The target was the type IV secretion protein Rhs from Enterobacterales, or possibly a single domain of it. The site in question was a stretch of β-strands and neighboring loops, with a mix of aromatic, aliphatic and polar side chains.

Target sequence: MNLSGGFNPYSYVHDPVNWIDPFGLTGCPGNKGKPPHPYQGVRDASEYLQSMGVGRSQRKQIIDSFELSGMSVHKAGDSLYGARFHDFGKRARPEGQYVFETFTPQTNRSGLALPPDWNGMTGIQQFQIKPGTTIIKGKAAPQYDFGPQYTGGAEQIFVLEPWKYGSLMK

The starting design was a 69-residue minibinder: MKKPDLEFLKEMKVKLPEEKIKEIVERLKEKFGDSPDFRIELESDGNELKIYFNAELLDPILEILKEVQ

Predicted structure:
């Protein structure tokens, strides 16, 4: 096939020419043991949320809050702690569905992709995640619609409806 | 000194550049010392810190983390 860049330009962006065979892995020998799709975590998260009765619109909203590559679904072990910034008395309540496990250089407004209107970040609360709780882990997606500074990339954990299932213990 | 039972302490992980970890450790030791309700562990690479603490200490620890960042 002549792929001189005419009919699928997204595969042949000039600078990513060094990436010209991102699909070459699909042609690897042997169909058994082929590497997981880079978005397998998206499928796993969607299936989990659907099994819990979460509607399609809300599943999309939750999944889109993560960078789609590198998402994964886990069960919490015996010593998993998460913290969250909150804005008491407003939308970002102390108990909520998003926490972070580790303070890193990205654990800030920019990396967590938190516009001030969503979360004033005036306080912080820690929880232990109840052992056995299903969690979705990944990196916060960018929120560029609110500004270029909301780059995402901080690690975050999503916990479904902790007020319903008692999944966050203070 | 009583050695606290870790099942009663909260745990926090911090991963930052080594220079910031050193500053955090210095401030934590200055403020809490060797209290039996407070312990820290540096991981082998020097960039990762685990903090074990009585729940009463959460807010002052978080203020130190905010100030160093």

Nothing here was measured in a lab: the structures and all effects on binding were computed. A script chose the substitutions and made each trial's changes on the best design so far.

## Trial 1: K13S + K15M

Lys13 and Lys15, on the binder's first strand, became a small polar serine and a nonpolar methionine. The starting design could not be placed reliably on the target, so neither lysine had known partners. Given K13S + K15M, the model expected diminished binding. The variant had no reliable placement either. Losing two positive charges may have mattered, but no contacts supported that guess.

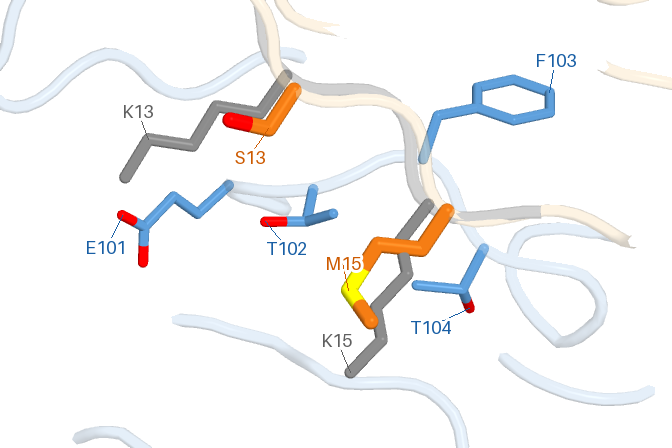
K13S + K15M near target Glu101, Thr102, Phe103 and Thr104, with old side chains in gray, new ones in orange and target residues in blue. Throughout, dashed lines are the polar contacts of just the one model drawn; some don't hold up in repeat predictions, and the text doesn't count them.

## Trial 2: M12H

Binder Met12, on the same strand and also without assignable contacts, became histidine. M12H made for a worse predicted binder than the starting design. A flexible, greasy side chain had given way to a polar ring, but the complex was too uncertain to show why that hurt.

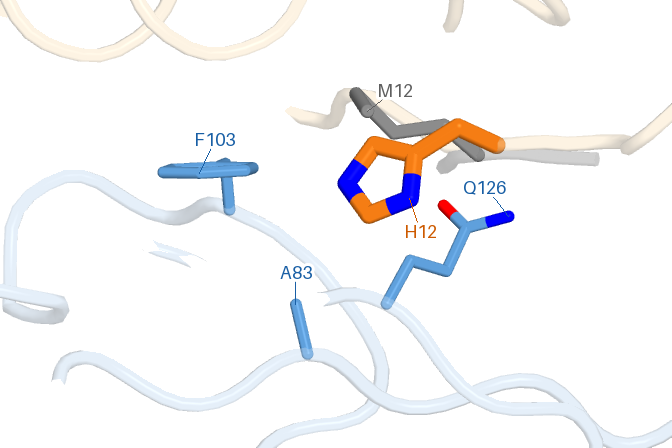
M12H with target Ala83, Phe103 and Gln126.

## Trial 3: V14L + P17W

Binder Val14 in the first strand became leucine, and Pro17 in the following loop became tryptophan. Neither had an established partner. When V14L + P17W went into the binder, predicted affinity fell. Both substitutions added bulk, and one removed proline's restraint on the backbone, but there was no dependable interface to explain the loss.

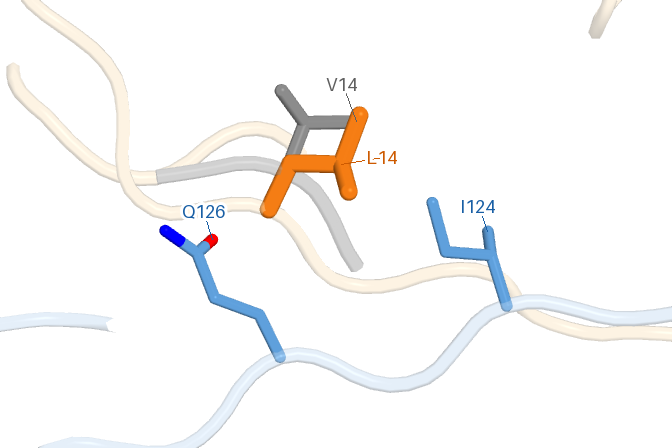
V14L with target Ile124 and Gln126, the old binder superimposed on the new pose.

## Trial 4: E11T + L16N

Threonine replaced the binder's strand residue Glu11, and asparagine replaced its loop residue Leu16, both with unknown contacts. With E11T + L16N under evaluation, the computed result was a looser binder than the starting design. Its placement stayed uncertain, and the loss of a charge could not be separated from the loss of a hydrophobic side chain.

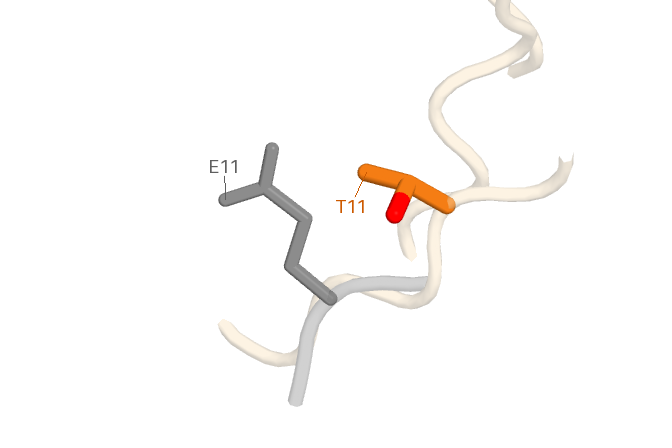
E11T, with the old binder overlaid on the new pose.

## Trial 5: K13L

Binder Lys13, still without a defined partner, was changed alone to leucine. For K13L, predicted binding was lower. No trustworthy contacts emerged, although this result and the first trial together suggested that the lysine was useful.

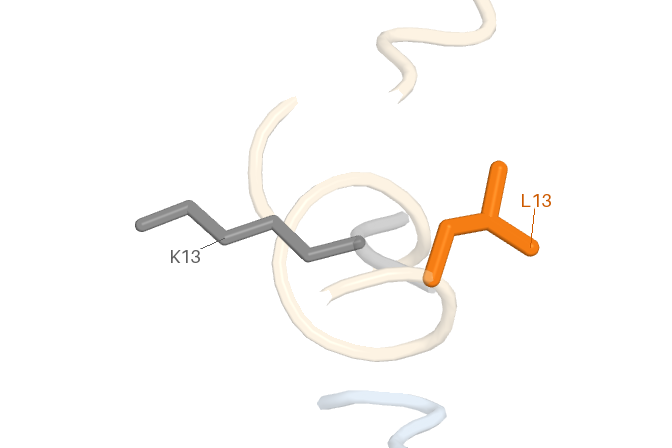
K13L, with the old binder aligned to the new pose.

## Trial 6: V14G

Binder Val14, whose contacts were unknown, lost its side chain entirely. Given V14G, the model expected weaker binding. Valine favors β-strands and glycine tends to loosen them, so the first strand may have suffered, though no reliable complex was available to check.

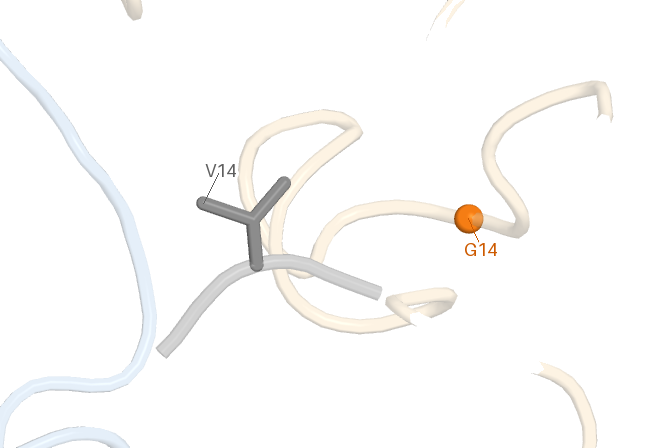
V14G, with the old binder superimposed on the new pose.

## Trial 7: K15E

This substitution reversed the charge of binder Lys15, another strand residue with no assigned partner. K15E made for an essentially unchanged binder in the prediction. The placement remained unresolved, and the charge here seemed to matter little at this stage. The starting design was kept.

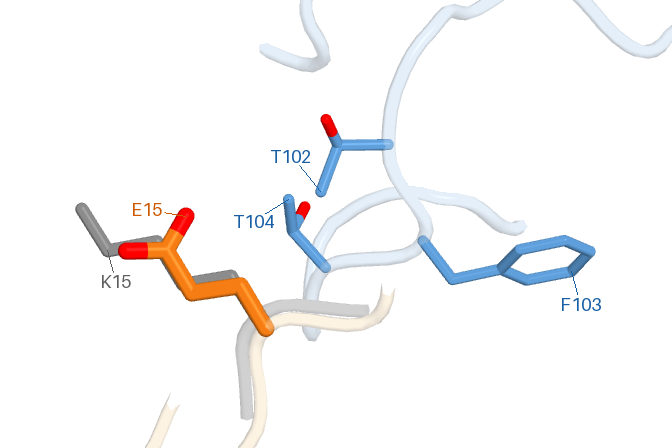
K15E with target Thr102, Phe103 and Thr104.

## Trial 8: P17R + Q69F

Binder Pro17 became arginine, and Gln69, at the end of the chain, became phenylalanine. Neither loop residue had known contacts. When P17R + Q69F went in, predicted affinity roughly held. Adding a charge and an aromatic ring produced no clear binding mode, and neither was carried forward.

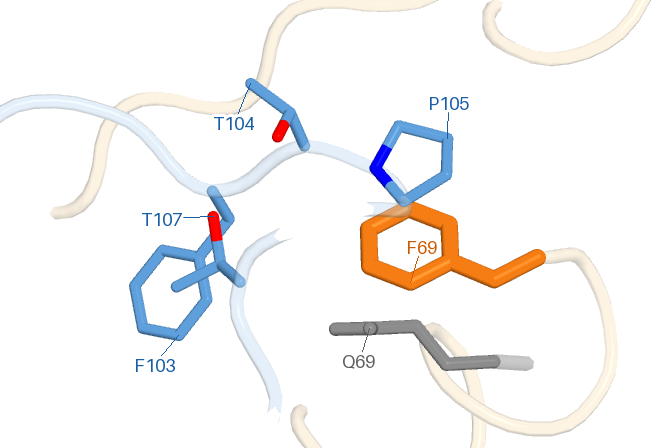
Q69F with target Phe103, Thr104, Pro105 and Thr107.

## Trial 9: L62F

Leu62, in the binder's second helix and without a defined partner, became phenylalanine. On evaluation, L62F gave a far tighter predicted binder than the starting design, and it became the best design so far.

The binder now had a credible position, with its Phe62 resting against target Phe85, Phe103 and Ile124. Those side chains formed a hydrophobic patch, the kind of surface that benefits from being shielded from water. Leucine is hydrophobic too, so the gain probably came from a better fit to the patch's shape.

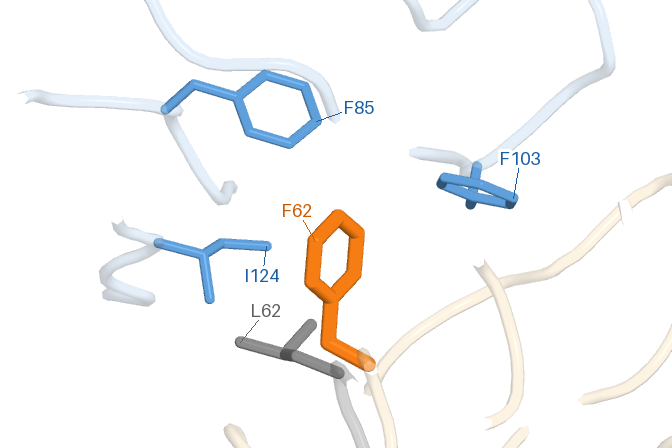
L62F with target Phe85, Phe103 and Ile124.

## Trial 10: L9I + K10Q

Binder Leu9, just before the first strand, became isoleucine, and Lys10 became glutamine. Leu9 had hydrogen-bonded through its backbone to target Tyr81, while Lys10 had leaned on that tyrosine and bonded to the backbone of target Lys170. For L9I + K10Q, computed binding was lower, and the pair was dropped.

Ile9 kept the backbone bond. Gln10 touched target Tyr81 and Gln126 but lacked the bond to Lys170. A shorter, neutral side chain at position 10 was a plausible cause, though the isoleucine could have contributed.

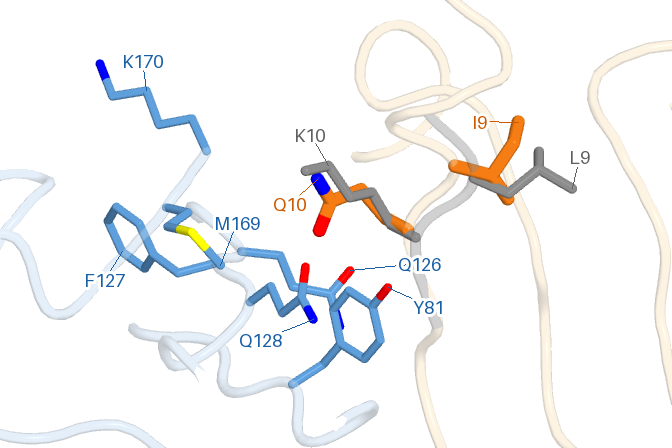
L9I + K10Q with target residues including Tyr81, Gln126 and Lys170.

## Trial 11: E11D

Binder Glu11, which lay against target Tyr81 and hydrogen-bonded through its backbone to target Gln126, was shortened to aspartate. Given E11D, the model expected largely unaltered binding, so glutamate stayed.

Asp11 preserved both interactions, suggesting that side-chain length mattered little. Elsewhere, binder Lys10 gained contact with target Gln126, and binder Leu9 lost its bond to Tyr81. Binder Gln69 settled against target Pro105 and moved a hydrogen bond from that residue's backbone to that of Thr107.

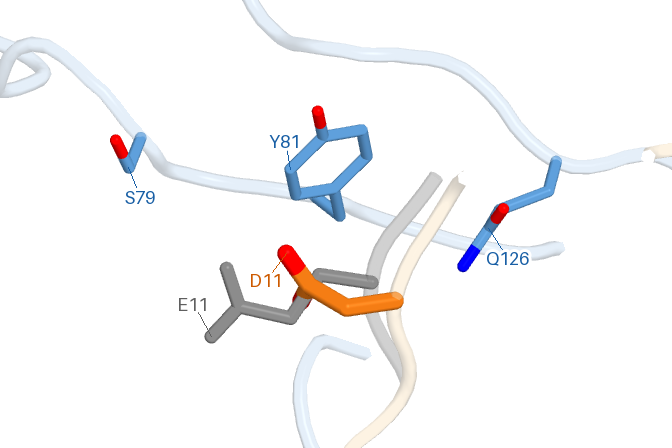
E11D with target Ser79, Tyr81 and Gln126.

## Trial 12: K13H + V14W

Binder Lys13 became histidine, and Val14 became tryptophan. Lys13 had formed a salt bridge with target Glu101, touched Thr102 and shared a backbone-to-backbone hydrogen bond with Phe103. Val14 had also rested on target Phe103. K13H + V14W made for a far worse predicted binder and was discarded.

The model could no longer place the binder reliably. Histidine, shorter than lysine and mostly uncharged, would struggle to keep the salt bridge, and tryptophan might crowd the backbone pairing. Either or both could have been responsible.

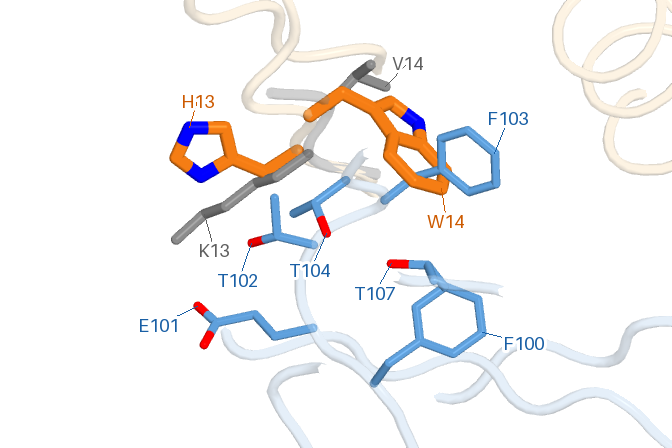
K13H + V14W superimposed on the earlier design's pose, with target residues including Glu101, Thr102 and Phe103.

## Trial 13: K10R

Arginine replaced binder Lys10, which had touched target Tyr81 and bonded to the backbone of target Lys170. When K10R went into the binder, predicted affinity rose, and the substitution joined L62F in the best design so far.

Arg10 lay against target Gln126 instead, and binder Leu16 picked up a contact with target Phe103. Arginine keeps the positive charge but spreads it over a flat group with a longer reach, which may have suited the polar surface around Gln126.

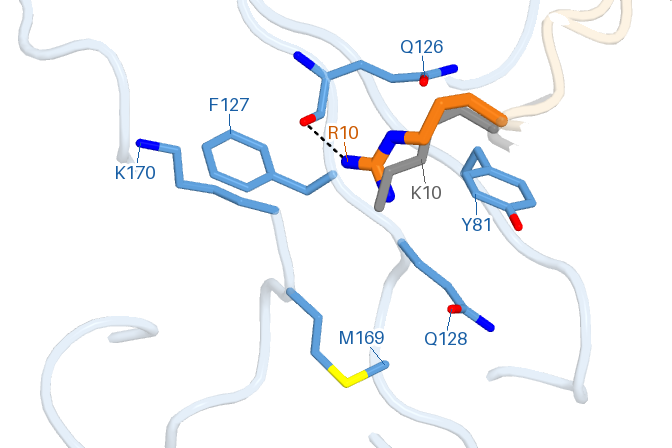
K10R with target residues including Tyr81, Gln126, Met169 and Lys170.

## Trial 14: E11Q + L16M

Binder Glu11, beside target Tyr81 and bonded through its backbone to Gln126, became glutamine. Binder Leu16, which sat against target Phe103, Thr104 and Pro105, became methionine. With E11Q + L16M under evaluation, the result was a tighter predicted binder than the best design so far, and both were carried forward.

Each new residue kept its predecessor's partners. Binder Gln69 gained a hydrogen bond to the backbone of target Thr107, while binder Val14 lost touch with target Phe103. Flexible methionine may have fitted the target loop better, or removing a negative charge may have helped. The contacts did not settle which.

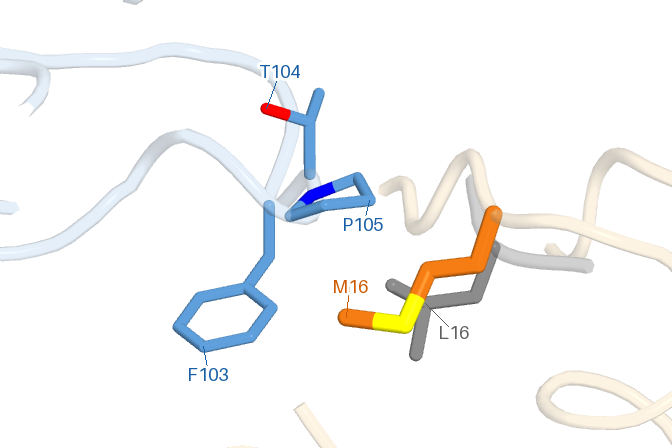
L16M with target Phe103, Thr104 and Pro105.

## Trial 15: R10W

Tryptophan replaced binder Arg10, which by now lay along target Gln126, hydrogen-bonded to it, and also bonded to the target backbone at Gln126 and Met169. For R10W, predicted binding was far lower, so arginine stayed.

Trp10 touched target Gln126 and Lys170 but made none of those hydrogen bonds, and binder Leu58 lost its contact with Gln126. A rigid, neutral ring system apparently could not stand in for a long, charged side chain with several hydrogen-bond donors.

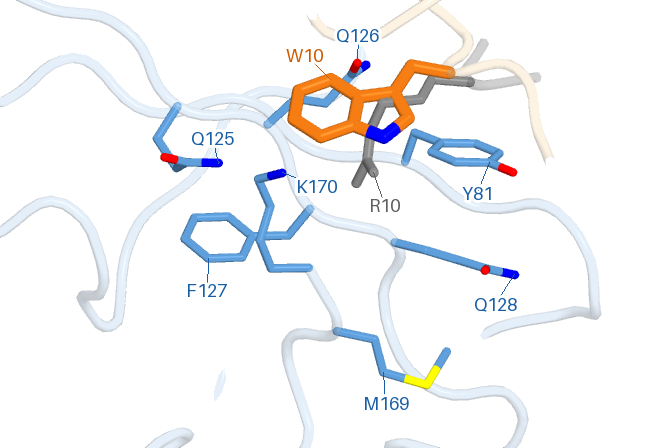
R10W with target residues including Tyr81, Gln126, Met169 and Lys170.

## Trial 16: Q11I

Binder Gln11, which touched target Tyr81 and bonded through its backbone to target Gln126, became isoleucine. Given Q11I, the model expected about the same binding, and glutamine was retained.

Ile11 made the same contacts, and binder Arg10 gained one with target Tyr81. Because the hydrogen bond came from the binder's main chain, quite different side chains could probably support it.

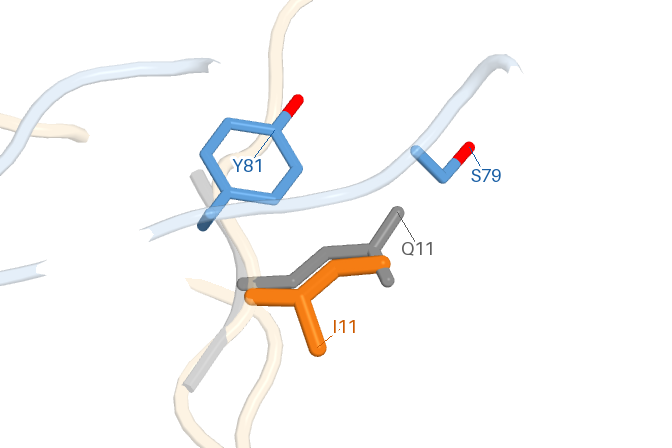
Q11I with target Ser79 and Tyr81.

## Trial 17: F53S + F62I

Binder Phe53, in the third strand, became serine, and Phe62 became isoleucine. Phe53 had only grazed target Gln126, whereas Phe62 was by now nestled against target Phe100, Phe103 and Ile124. F53S + F62I made for a roughly unchanged predicted binder, and the pair was not adopted.

Ser53 had no consistent contact with the target, while Ile62 met target Phe85, Phe103 and Ile124. An aromatic ring at position 62 therefore seemed dispensable in this design. The contacts did not explain why isoleucine served where the original leucine had fared poorly. Its different branching, the accompanying serine or the substitutions adopted in between could all have played a part.

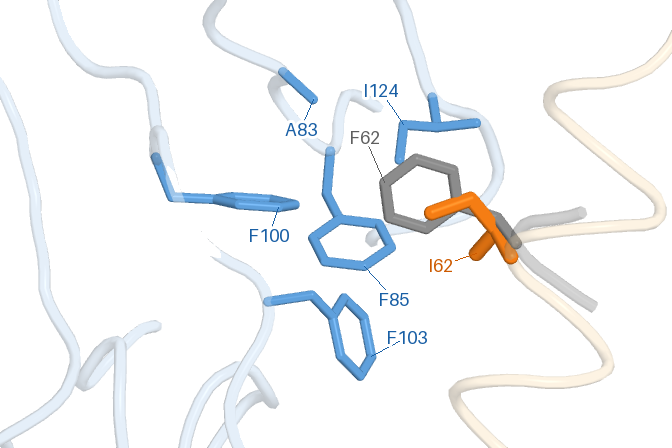
F62I with target Ala83, Phe85, Phe100, Phe103 and Ile124.

## What the predictions favored

The best design overall came from trial 14 and carried K10R + E11Q + L16M + L62F. It was predicted to bind far better than the starting design, through a confidently modelled interface.

Final sequence: MKKPDLEFLRQMKVKMPEEKIKEIVERLKEKFGDSPDFRIELESDGNELKIYFNAELLDPIFEILKEVQ

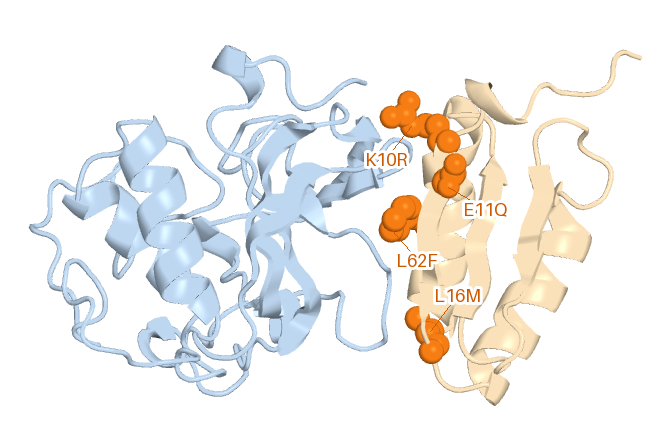
The final complex, with the target in pale blue, the binder in pale orange and the side chains that differ from the start as orange spheres.

The predictions favored a binder that covered the hydrophobic surface around target Phe103 and Ile124. Binder position 62 called for a well-fitting nonpolar side chain: phenylalanine was far better than leucine, and isoleucine was tolerated later alongside F53S. Binder Leu58, Leu65 and Met16 extended that cover, and Gln69 hydrogen-bonded to the target backbone at Thr104 and Thr107, though none of these four was changed alone.

Along the binder's first strand, the predictions favored backbone pairing supported by well-placed positive charges. Binder Lys13 and Lys15 paired with the backbone of target Phe103, and Lys13 added a salt bridge to target Glu101. Arginine was the best residue tried at binder position 10, where it hydrogen-bonded to target Gln126 and Met169. Position 11, beside target Tyr81, was more forgiving.

The clearest thing to avoid was a bulky aromatic in place of binder Arg10. Every variant that replaced binder Met12, Lys13 or Val14 also had weaker predicted binding, although several carried a second substitution and none could be placed reliably. The safest reading was to leave that stretch intact, keep arginine at position 10, and fill the target's hydrophobic patch from the binder's second helix.